Interviewer: The target is ribonuclease VapC from Alphaproteobacteria: MADRLLLDTCAMIWLSQGEPVADAAMAAIDAVEAAGEPISLSVMSAWELGLLVATGRIASTKPPLRWFQDFVAAADVTVEAVTADILIASSCLPAPVHGDPMDRILIATAREHDLTIVTRDRAILAYGEAGHVRTLAC

The starting antibody Fv, with heavy (HC) and light (LC) chains each numbered sequentially, is: VH: QVQLVQSGAEVKKPGASVKVSCKASGYIFAFDDIHWVRQAPGQGLEWMGYIRFRSGKTKYNEKFKGKATMTSDTSASTAYMELSSLRSDDTAVYYCARHNALRGLALLYWGQGTTVTVSS VL: DIVMTQSPSTLSASVGDRVTITCKASQSISDWLAWYQQKPGKAPKLLISDATTLQSGVPSRFSGSGSGTEFTLTISSLQPDDFATYFCQQGYSKPYTFGQGTKLEIK

Folding the sequences together gives this model.
């Protein structure tokens, strides 16, 4: 059984733009796809994408909602909801963890659904090295 | 420029099989699919299904399950479609086509087509 | 399956004419519609995606409009190169389906 994956927002953006990602991350994505398992994305990635476009941090030829919907359809991903259980778990993560609410929510989502986070975020990767969540650098 | 180059025309007898190839040039993104579309003589276009090039994941139009088998070879940058148990009504031009995820799911790149003729 | 119905099936027009081709979906497809041009012996060519987005290299005389169930392709001033067959295609739901085609002929 291939590890199930949760993309962070930056991984989603790079994959949707065809930017290079680490070979190990690509191999993991290919393995999950070949096994017929869905890749996961947090619904909070829609908020982050919208903000990045609105603030000019990334350019888009289409509205952010259309970008998100096209990626979800193309990649056939599961969009994970942010439930009350996940929100409370994000506040109660094992220490030490940085205070960024978005990182906490992503980590809590991964822990709830037993997912490996695909990310370049150094804080999330460090938290993974401490054994509190599975991570895969991309 | 991205190109899709298909194998040449085939003439087959009923009951035979044929394997059409579609070689892609350029970079293929993680979630790019190769779609197959057929066009019988004088007819419109008919979506047969797709294969996700990198993973080999497939989705078939129900009409073509059991008739068409799609595979891919990432090392050769080539997708294949095999048609089995050919009948005269399988005579058509078969296109491969590819979308660009950045531009949605519309089929932006098309192969030149492969004519398959089934005659007794 | 979502049925895509084009009208007219055949259209005769002269160079310089404004022409409109209509595509109707059997259920809402939001704006997940593409338009293709096909010349004899050639592969289809994508003209418009997402109902209204003109593809790079496609002349500005082509435009698309509509959403939901009714869509139009308009050629504002017909050129000799525009005589071809046109297809719409929905990408909303599998199986993806095409309209039956509209053959645009020189008058």
């Amino acid at each position: 059984m291939a590890d199930r994956l949760l993309l962070d927002t930056c991984a989603m953006i790079w994959l949707s733009q065809g930017e290079p990602v680490a070979d190990a991350a690509m191999a993991a994505i290919d393995a999950v796809e070949a096994a017929g398992e869905p890749i996961s994305l947090s619904v909070m990635s829609a908020w982050e994408l919208g903000l990045l476009v609105a603030t000019g941090r990334i350019a888009s030829t289409k509205p952010p909602l259309r970008w998100f919907q096209d990626f979800v359809a193309a990649a056939d991903v599961t969009v994970e909801a942010v439930t009350a259980d996940i929100l409370i778990a994000s506040s109660c993560l094992p220490a030490p963890v940085h205070g960024d609410p978005m990182d906490r929510i992503l980590i809590a989502t991964a822990r709830e659904h037993d997912l490996t986070i695909v990310t370049r975020d150094r804080a999330i990767l460090a938290y993974g090295e401490a054994g509190h969540v599975r991570t895969l650098a991309c | 420029q991205v190109q899709l180059v298909q194998s040449g025309a085939e003439v087959k007898k009923p009951g035979a099989s044929v394997k059409v190839s579609c070689k892609a040039s350029g970079y293929i993104f993680a979630f790019d699919d190769i779609h197959w579309v057929r066009q019988a003589p004088g007819q419109g276009l008919e979506w047969m299904g797709y294969i996700r090039f990198r993973s080999g994941k497939t989705k078939y139009n129900e009409k073509f399950k059991g008739k068409a088998t799609m595979t891919s070879d990432t090392s050769a940058s080539t997708a294949y479609m095999e048609l089995s148990s050919l009948r005269s009504d399988d005579t058509a031009v078969y296109y491969c086509a590819r979308h660009n995820a950045l531009r949605g799911l519309a089929l932006l790149y098309w192969g030149q087509g492969t004519t398959v003729t089934v005659s007794s | 399956d979502i049925v895509m119905t084009q009208s007219p099936s055949t259209l005769s027009a002269s160079v310089g004419d404004r022409v409109t081709i209509t595509c109707k979906a059997s259920q809402s497809i939001s704006d997940w519609l593409a338009w293709y041009q096909q010349k004899p012996g050639k592969a289809p060519k994508l003209l418009i995606s997402d109902a209204t987005t003109l593809q790079s290299g496609v002349p500005s005389r082509f435009s698309g409009s509509g959403s939901g169930t009714e869509f139009t392709l308009t050629i504002s001033s017909l050129q000799p190169d525009d005589f071809a067959t046109y297809f719409c295609q929905q990408g909303y739901s599998k199986p993806y389906t095409f309209g039956q085609g509209t053959k645009l002929e020189i008058k």

Designer: All structures and binding effects here are inferred by computation, not observed.

Interviewer: The first trial makes LC D31W and LC D50W, in CDR-L1 and CDR-L2. Both aspartates form salt bridges with target R66. What happens?

Designer: The pair is strongly disfavored by the calculation, and no reliable pose emerges. Two bulky, neutral rings probably crowd R66 while depriving it of its charge partners. The starting design remains the incumbent.

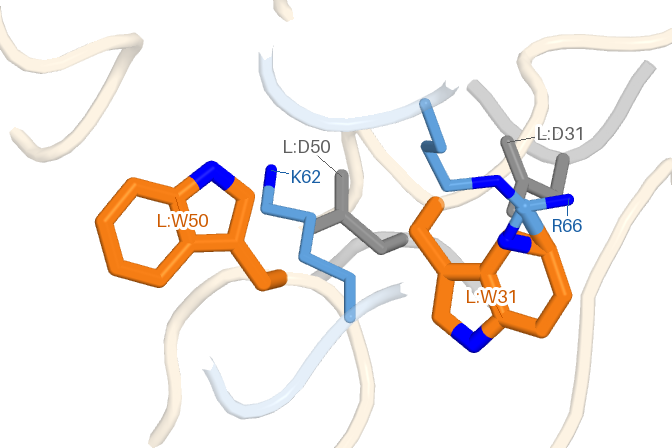
LC D31W and LC D50W beside target K62 and R66, with old side chains gray, new ones orange and target residues blue. The close-ups each come from a single predicted structure, whose polar contacts are dashed; the text goes by what most predictions agree on, which may be fewer bonds.

Interviewer: HC A30 in CDR-H1 rests against target M26, and LC W32 in CDR-L1 against R66 and A73. What about HC A30S with LC W32Y?

Designer: They are predicted to be harmless but no better, so the incumbent stays. The serine still meets M26, while the tyrosine keeps R66 and trades A73 for hydrogen bonds to target Q69 and D70. Polar contacts may offset the lost packing.

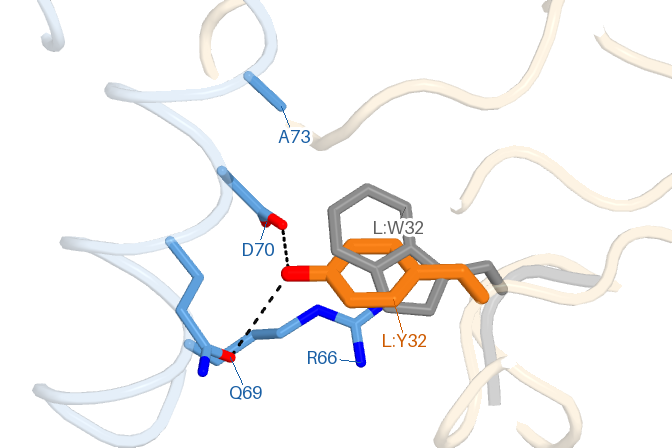
LC W32Y with target R66, Q69, D70 and A73.

Interviewer: In CDR-H3, HC G104 grazes target K62 and D70, and HC L105 lies against A74. How do HC G104R and HC L105W fare?

Designer: They underperform badly in silico, leaving the binding mode uncertain. The loop may lack room for two larger side chains, or may need glycine's backbone freedom.

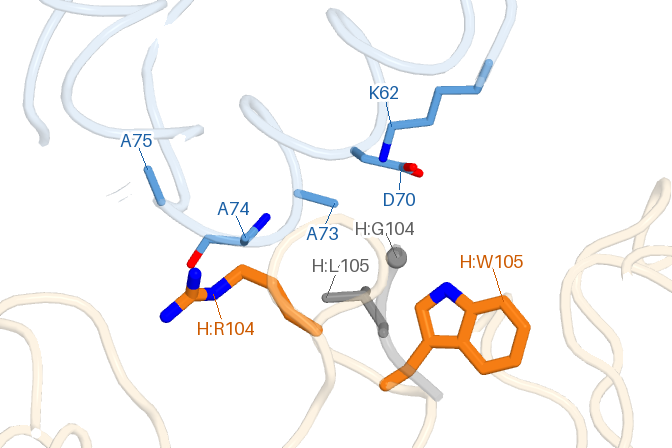
HC G104R and HC L105W laid onto the incumbent's pose, near target K62, D70 and A74.

Interviewer: Next come HC Y27F and HC R52K. The CDR-H1 tyrosine just brushes target G18, while the CDR-H2 arginine pairs with E33 and hydrogen-bonds to the A74 backbone.

Designer: This variant is far less likely to bind, by the model, and cannot be placed with confidence. Lysine keeps the charge, but perhaps cannot span both partners as arginine's broad guanidinium group does.

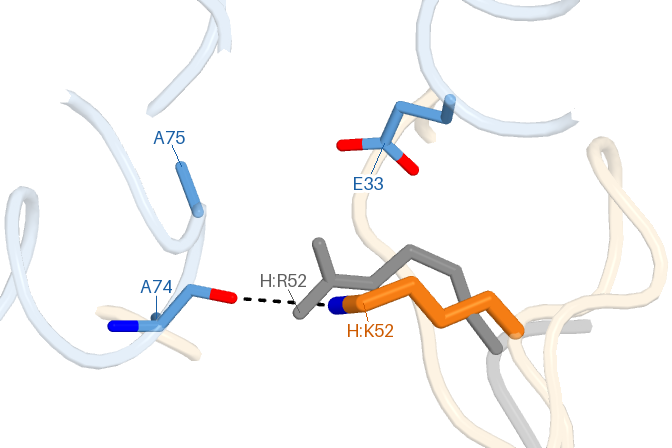
HC R52K with target E33, A74 and A75.

Interviewer: HC F31 in CDR-H1 nestles among target L15, I29, E33, I39, F71 and A75. Suppose HC F31I joins HC G104T, at the glycine near K62 and D70?

Designer: The modelled interaction gets much weaker, with no trustworthy complex. Isoleucine may underfill that largely hydrophobic pocket, though replacing the glycine could also distort CDR-H3.

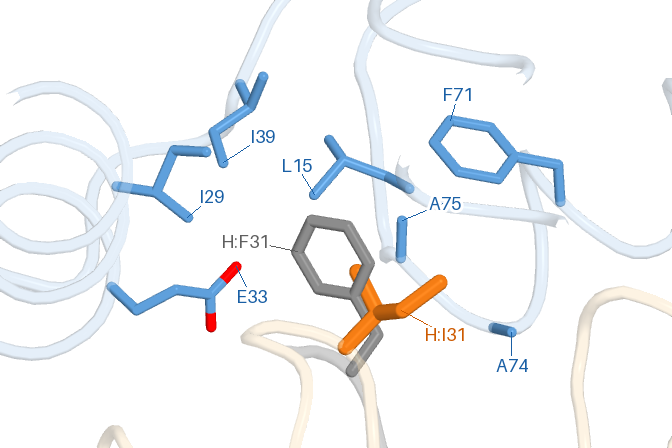
HC F31I among target L15, I29, I39, F71 and A75.

Interviewer: What if HC R52K, at the link to target E33 and A74, comes with HC H99F, at a CDR-H3 histidine that hardly reaches A74?

Designer: The calculation heavily disfavors it and settles on no clear pose. Two poor variants now share HC R52K, which casts suspicion on that mutation without isolating it.

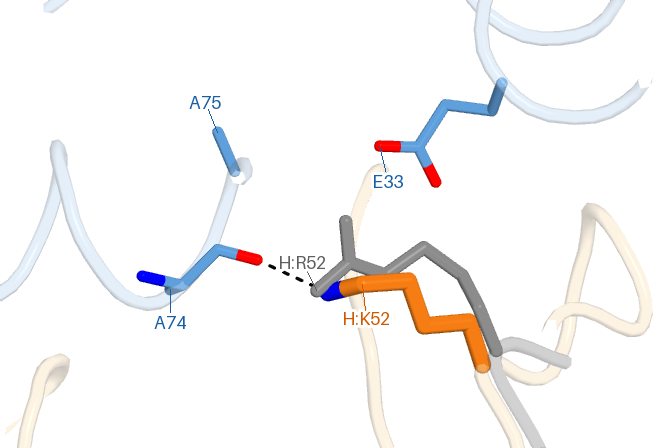
HC R52K beside target E33, A74 and A75.

Interviewer: HC D33N and LC D50N turn two acids into amides. The first, in CDR-H1, has no lasting target contact, and the second pairs with target R66. What follows?

Designer: The modelled interaction is essentially unchanged, and the incumbent holds. HC N33 skims target A74, and LC N50 leans on R66 without a salt bridge. That particular bridge therefore looks dispensable, perhaps because the aspartate also sits near the like charge of target D70.

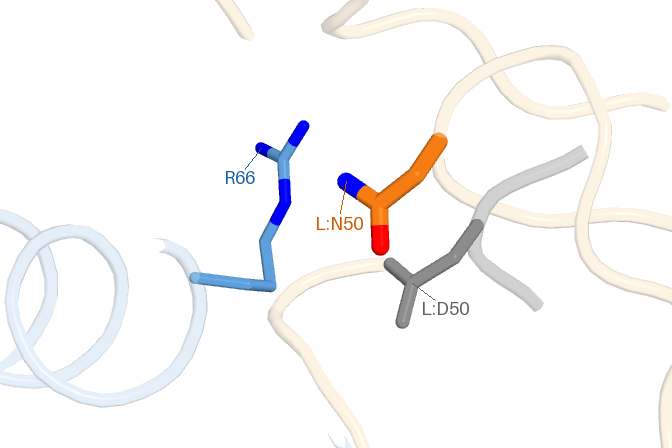
LC D50N next to target R66.

Interviewer: Now take HC A101L and HC L102Q in CDR-H3. The alanine lightly touches target K62, D70 and A74. The leucine contacts S16 and Q17, and its backbone hydrogen-bonds to K62.

Designer: This pair outperforms in silico and becomes the incumbent. HC L101 fits against target S16, D70, F71 and A74 and takes over the backbone bond to K62. HC Q102 rests on Q17 and hydrogen-bonds to its backbone. The leucine plausibly fills space that alanine leaves empty, although either mutation may contribute.

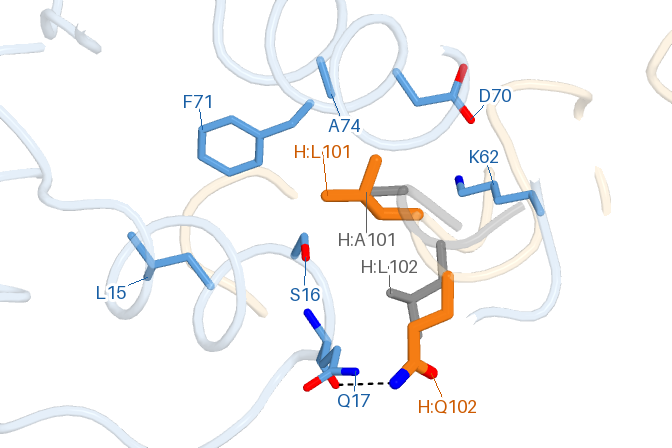
HC A101L and HC L102Q with target S16, Q17, K62, D70, F71 and A74.

Interviewer: In that incumbent, HC L105 sits against target D70, and LC D50 still pairs with R66. What do HC L105W and LC D50K do?

Designer: They are predicted to be harmful and are dropped. The tryptophan finds no stable contact, and the lysine bridges to D70 but brings positive charge close to R66. HC L101 also loses its hold on K62 and D70, so repulsion and a displaced loop are both plausible causes.

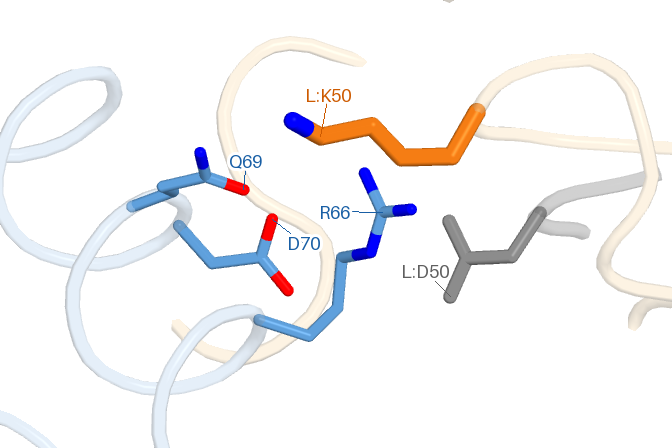
LC D50K with target R66, Q69 and D70.

Interviewer: How about HC A30D, at the contact with target M26, plus HC L101Y, where leucine meets S16, K62, D70, F71 and A74?

Designer: The modelled interaction gets weaker. Both residues keep their packing partners, but the backbone bond to K62 gives way to a tyrosine hydrogen bond with the F71 backbone, and HC Q102 shifts from target Q17 to S16. The larger ring may nudge the loop, and an acid may suit the nonpolar M26 poorly.

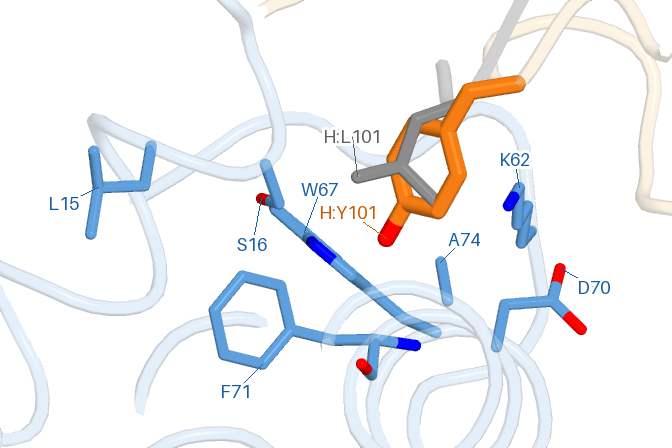
HC L101Y among target S16, K62, D70, F71 and A74.

Interviewer: HC K57 in CDR-H2 forms salt bridges with target E33 and D76, as LC D31 does with R66. What comes of HC K57E and LC D31R?

Designer: Binding becomes much less likely, by the model, and no dependable arrangement appears. Each reversal would put like charges face to face, which probably explains the loss.

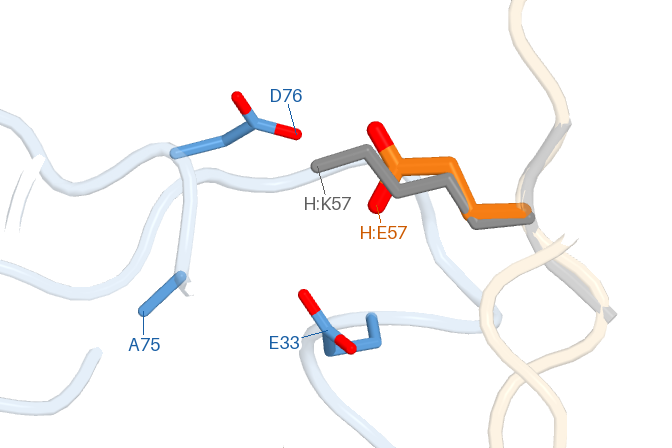
HC K57E laid onto the incumbent's pose, near target E33, A75 and D76.

Interviewer: Consider HC H99N with LC W32Y. The histidine now has no consistent target contact, while the tryptophan lies against target R66 and Q69.

Designer: The calculation is indifferent, so neither is kept. The asparagine stays out of steady contact, and the tyrosine rests on R66 and hydrogen-bonds to R66, Q69 and D70. Either aromatic seems acceptable, perhaps because the new bonds merely replace bonds to water.

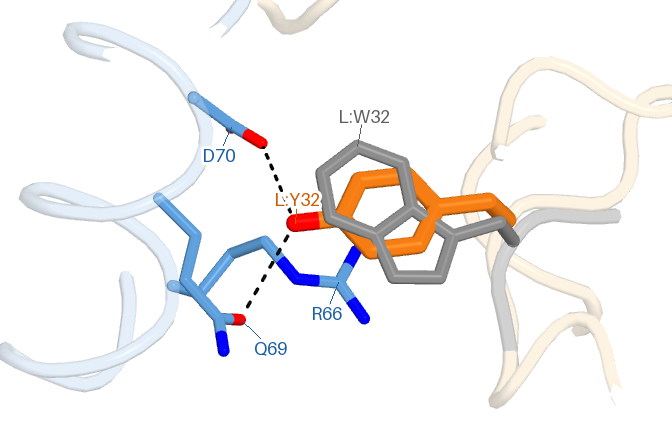
LC W32Y beside target R66, Q69 and D70.

Interviewer: HC F31 contacts target L15, I29, I39, F71 and A75, and HC L101 occupies the patch around S16, F71 and A74. What of HC F31R with HC L101K?

Designer: They underperform severely in silico, without a credible pose. Burying charges against mostly nonpolar surfaces is a likely cost, though the two effects cannot be separated.

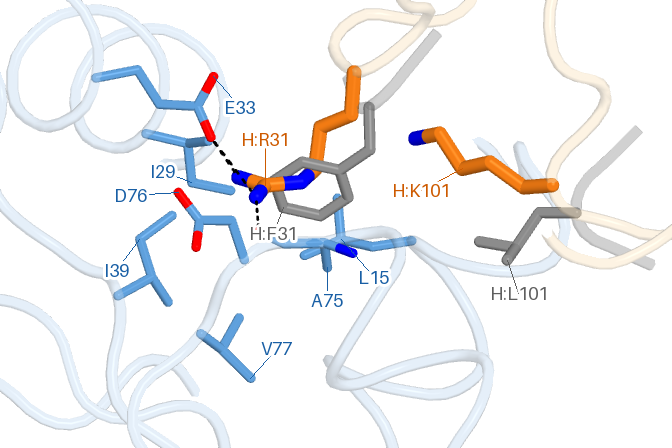
HC F31R and HC L101K, with target L15, I29, E33, I39, A75 and D76.

Interviewer: And HC H99K with HC Q102A? The histidine lacks a steady partner, while the glutamine touches target Q17 and hydrogen-bonds to its backbone.

Designer: The pair is favored by the calculation and gives the new incumbent. HC A102 keeps the Q17 contact and makes a backbone-to-backbone hydrogen bond with target S16, while HC K99 only grazes A74. A small side chain may let the loop settle, and lysine may complement the acidic surroundings, but the contacts do not clearly explain the gain.

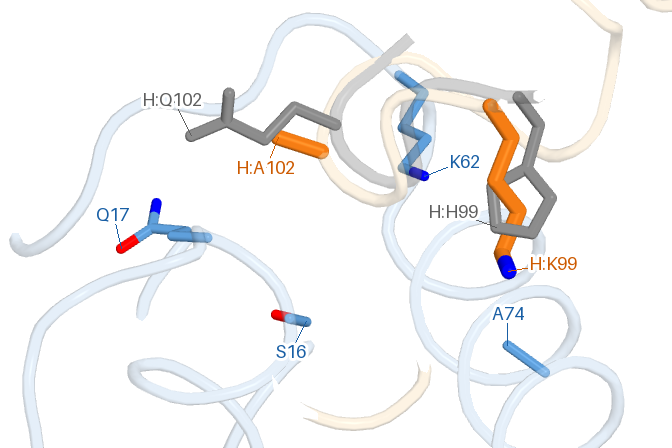
HC H99K and HC Q102A with target S16, Q17, K62 and A74.

Interviewer: HC R54 in CDR-H2 lies along target M26 and forms a salt bridge with D30, and LC D31 pairs with R66. How do HC R54K and LC D31E compare?

Designer: They are predicted to be very harmful, and the pose becomes unreliable. Both charges are preserved, so side-chain length or shape presumably matters at one or both sites.

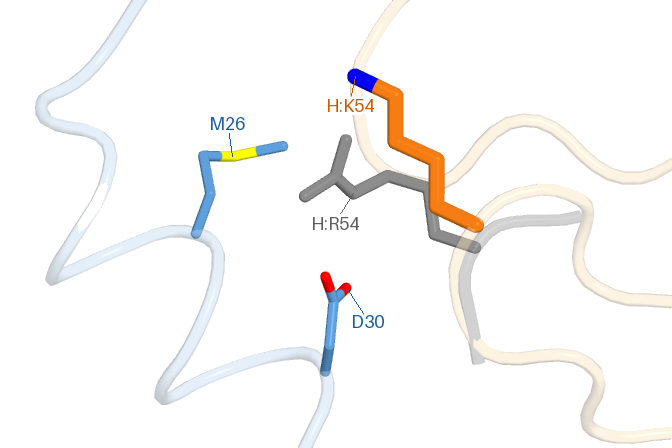
HC R54K laid onto the incumbent's pose, beside target M26 and D30.

Interviewer: Then HC K57F and LC D50T replace the lysine that bridges target E33 and D76 and an aspartate paired with R66. What is the result?

Designer: The modelled interaction gets far weaker, with no convincing placement, so the incumbent stands. Both mutations remove salt bridges. Since neutral LC N50 appears tolerated, losing HC K57 is the likelier cause, though threonine could also fit poorly.

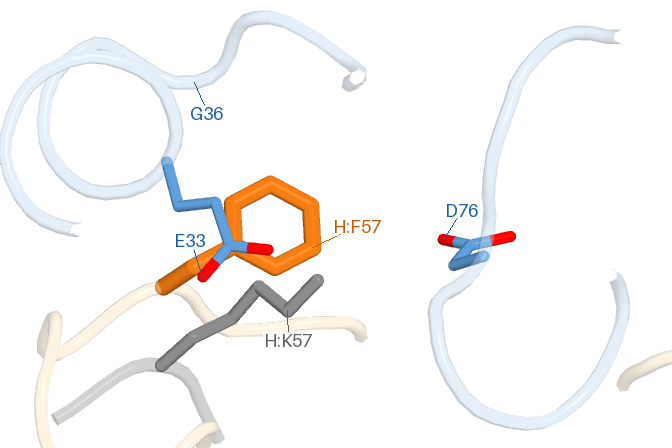
HC K57F with target E33, G36 and D76.

Interviewer: Which design comes out best overall?

Designer: It carries HC H99K, HC A101L and HC L102A relative to the start, which it far outperforms in silico, and its interface is confidently predicted: VH: QVQLVQSGAEVKKPGASVKVSCKASGYIFAFDDIHWVRQAPGQGLEWMGYIRFRSGKTKYNEKFKGKATMTSDTSASTAYMELSSLRSDDTAVYYCARKNLARGLALLYWGQGTTVTVSS VL: DIVMTQSPSTLSASVGDRVTITCKASQSISDWLAWYQQKPGKAPKLLISDATTLQSGVPSRFSGSGSGTEFTLTISSLQPDDFATYFCQQGYSKPYTFGQGTKLEIK

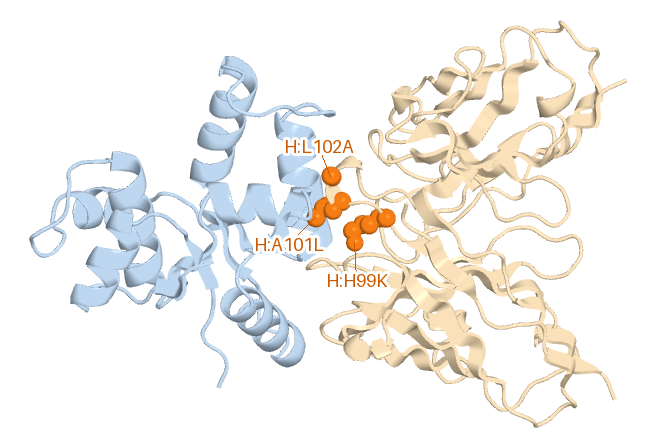
The whole final complex, with the target pale blue, the binder pale orange and side chains that differ from the start as orange spheres.

Interviewer: So what does this target want from a binder?

Designer: The predictions favor a hydrophobic center flanked by matched charges. Aromatic HC F31 fills the pocket around target L15, I29 and F71. In CDR-H3, the preferred combination is leucine at HC 101, small alanine at HC 102 and lysine at HC 99. On one flank, basic HC R52, HC R54 and HC K57 meet target D30, E33 and D76. On the other, target R66 takes acidic LC D31, an aromatic at LC 32, and aspartate or asparagine at LC 50.

Because the mutations come in pairs, single-position preferences remain inferences. Still, the predictions argue against charges in the hydrophobic center, reversed charges on the flanks and larger residues at HC G104 or HC L105. They also give no reason to assume that lysine can stand in for an interface arginine, or glutamate for aspartate.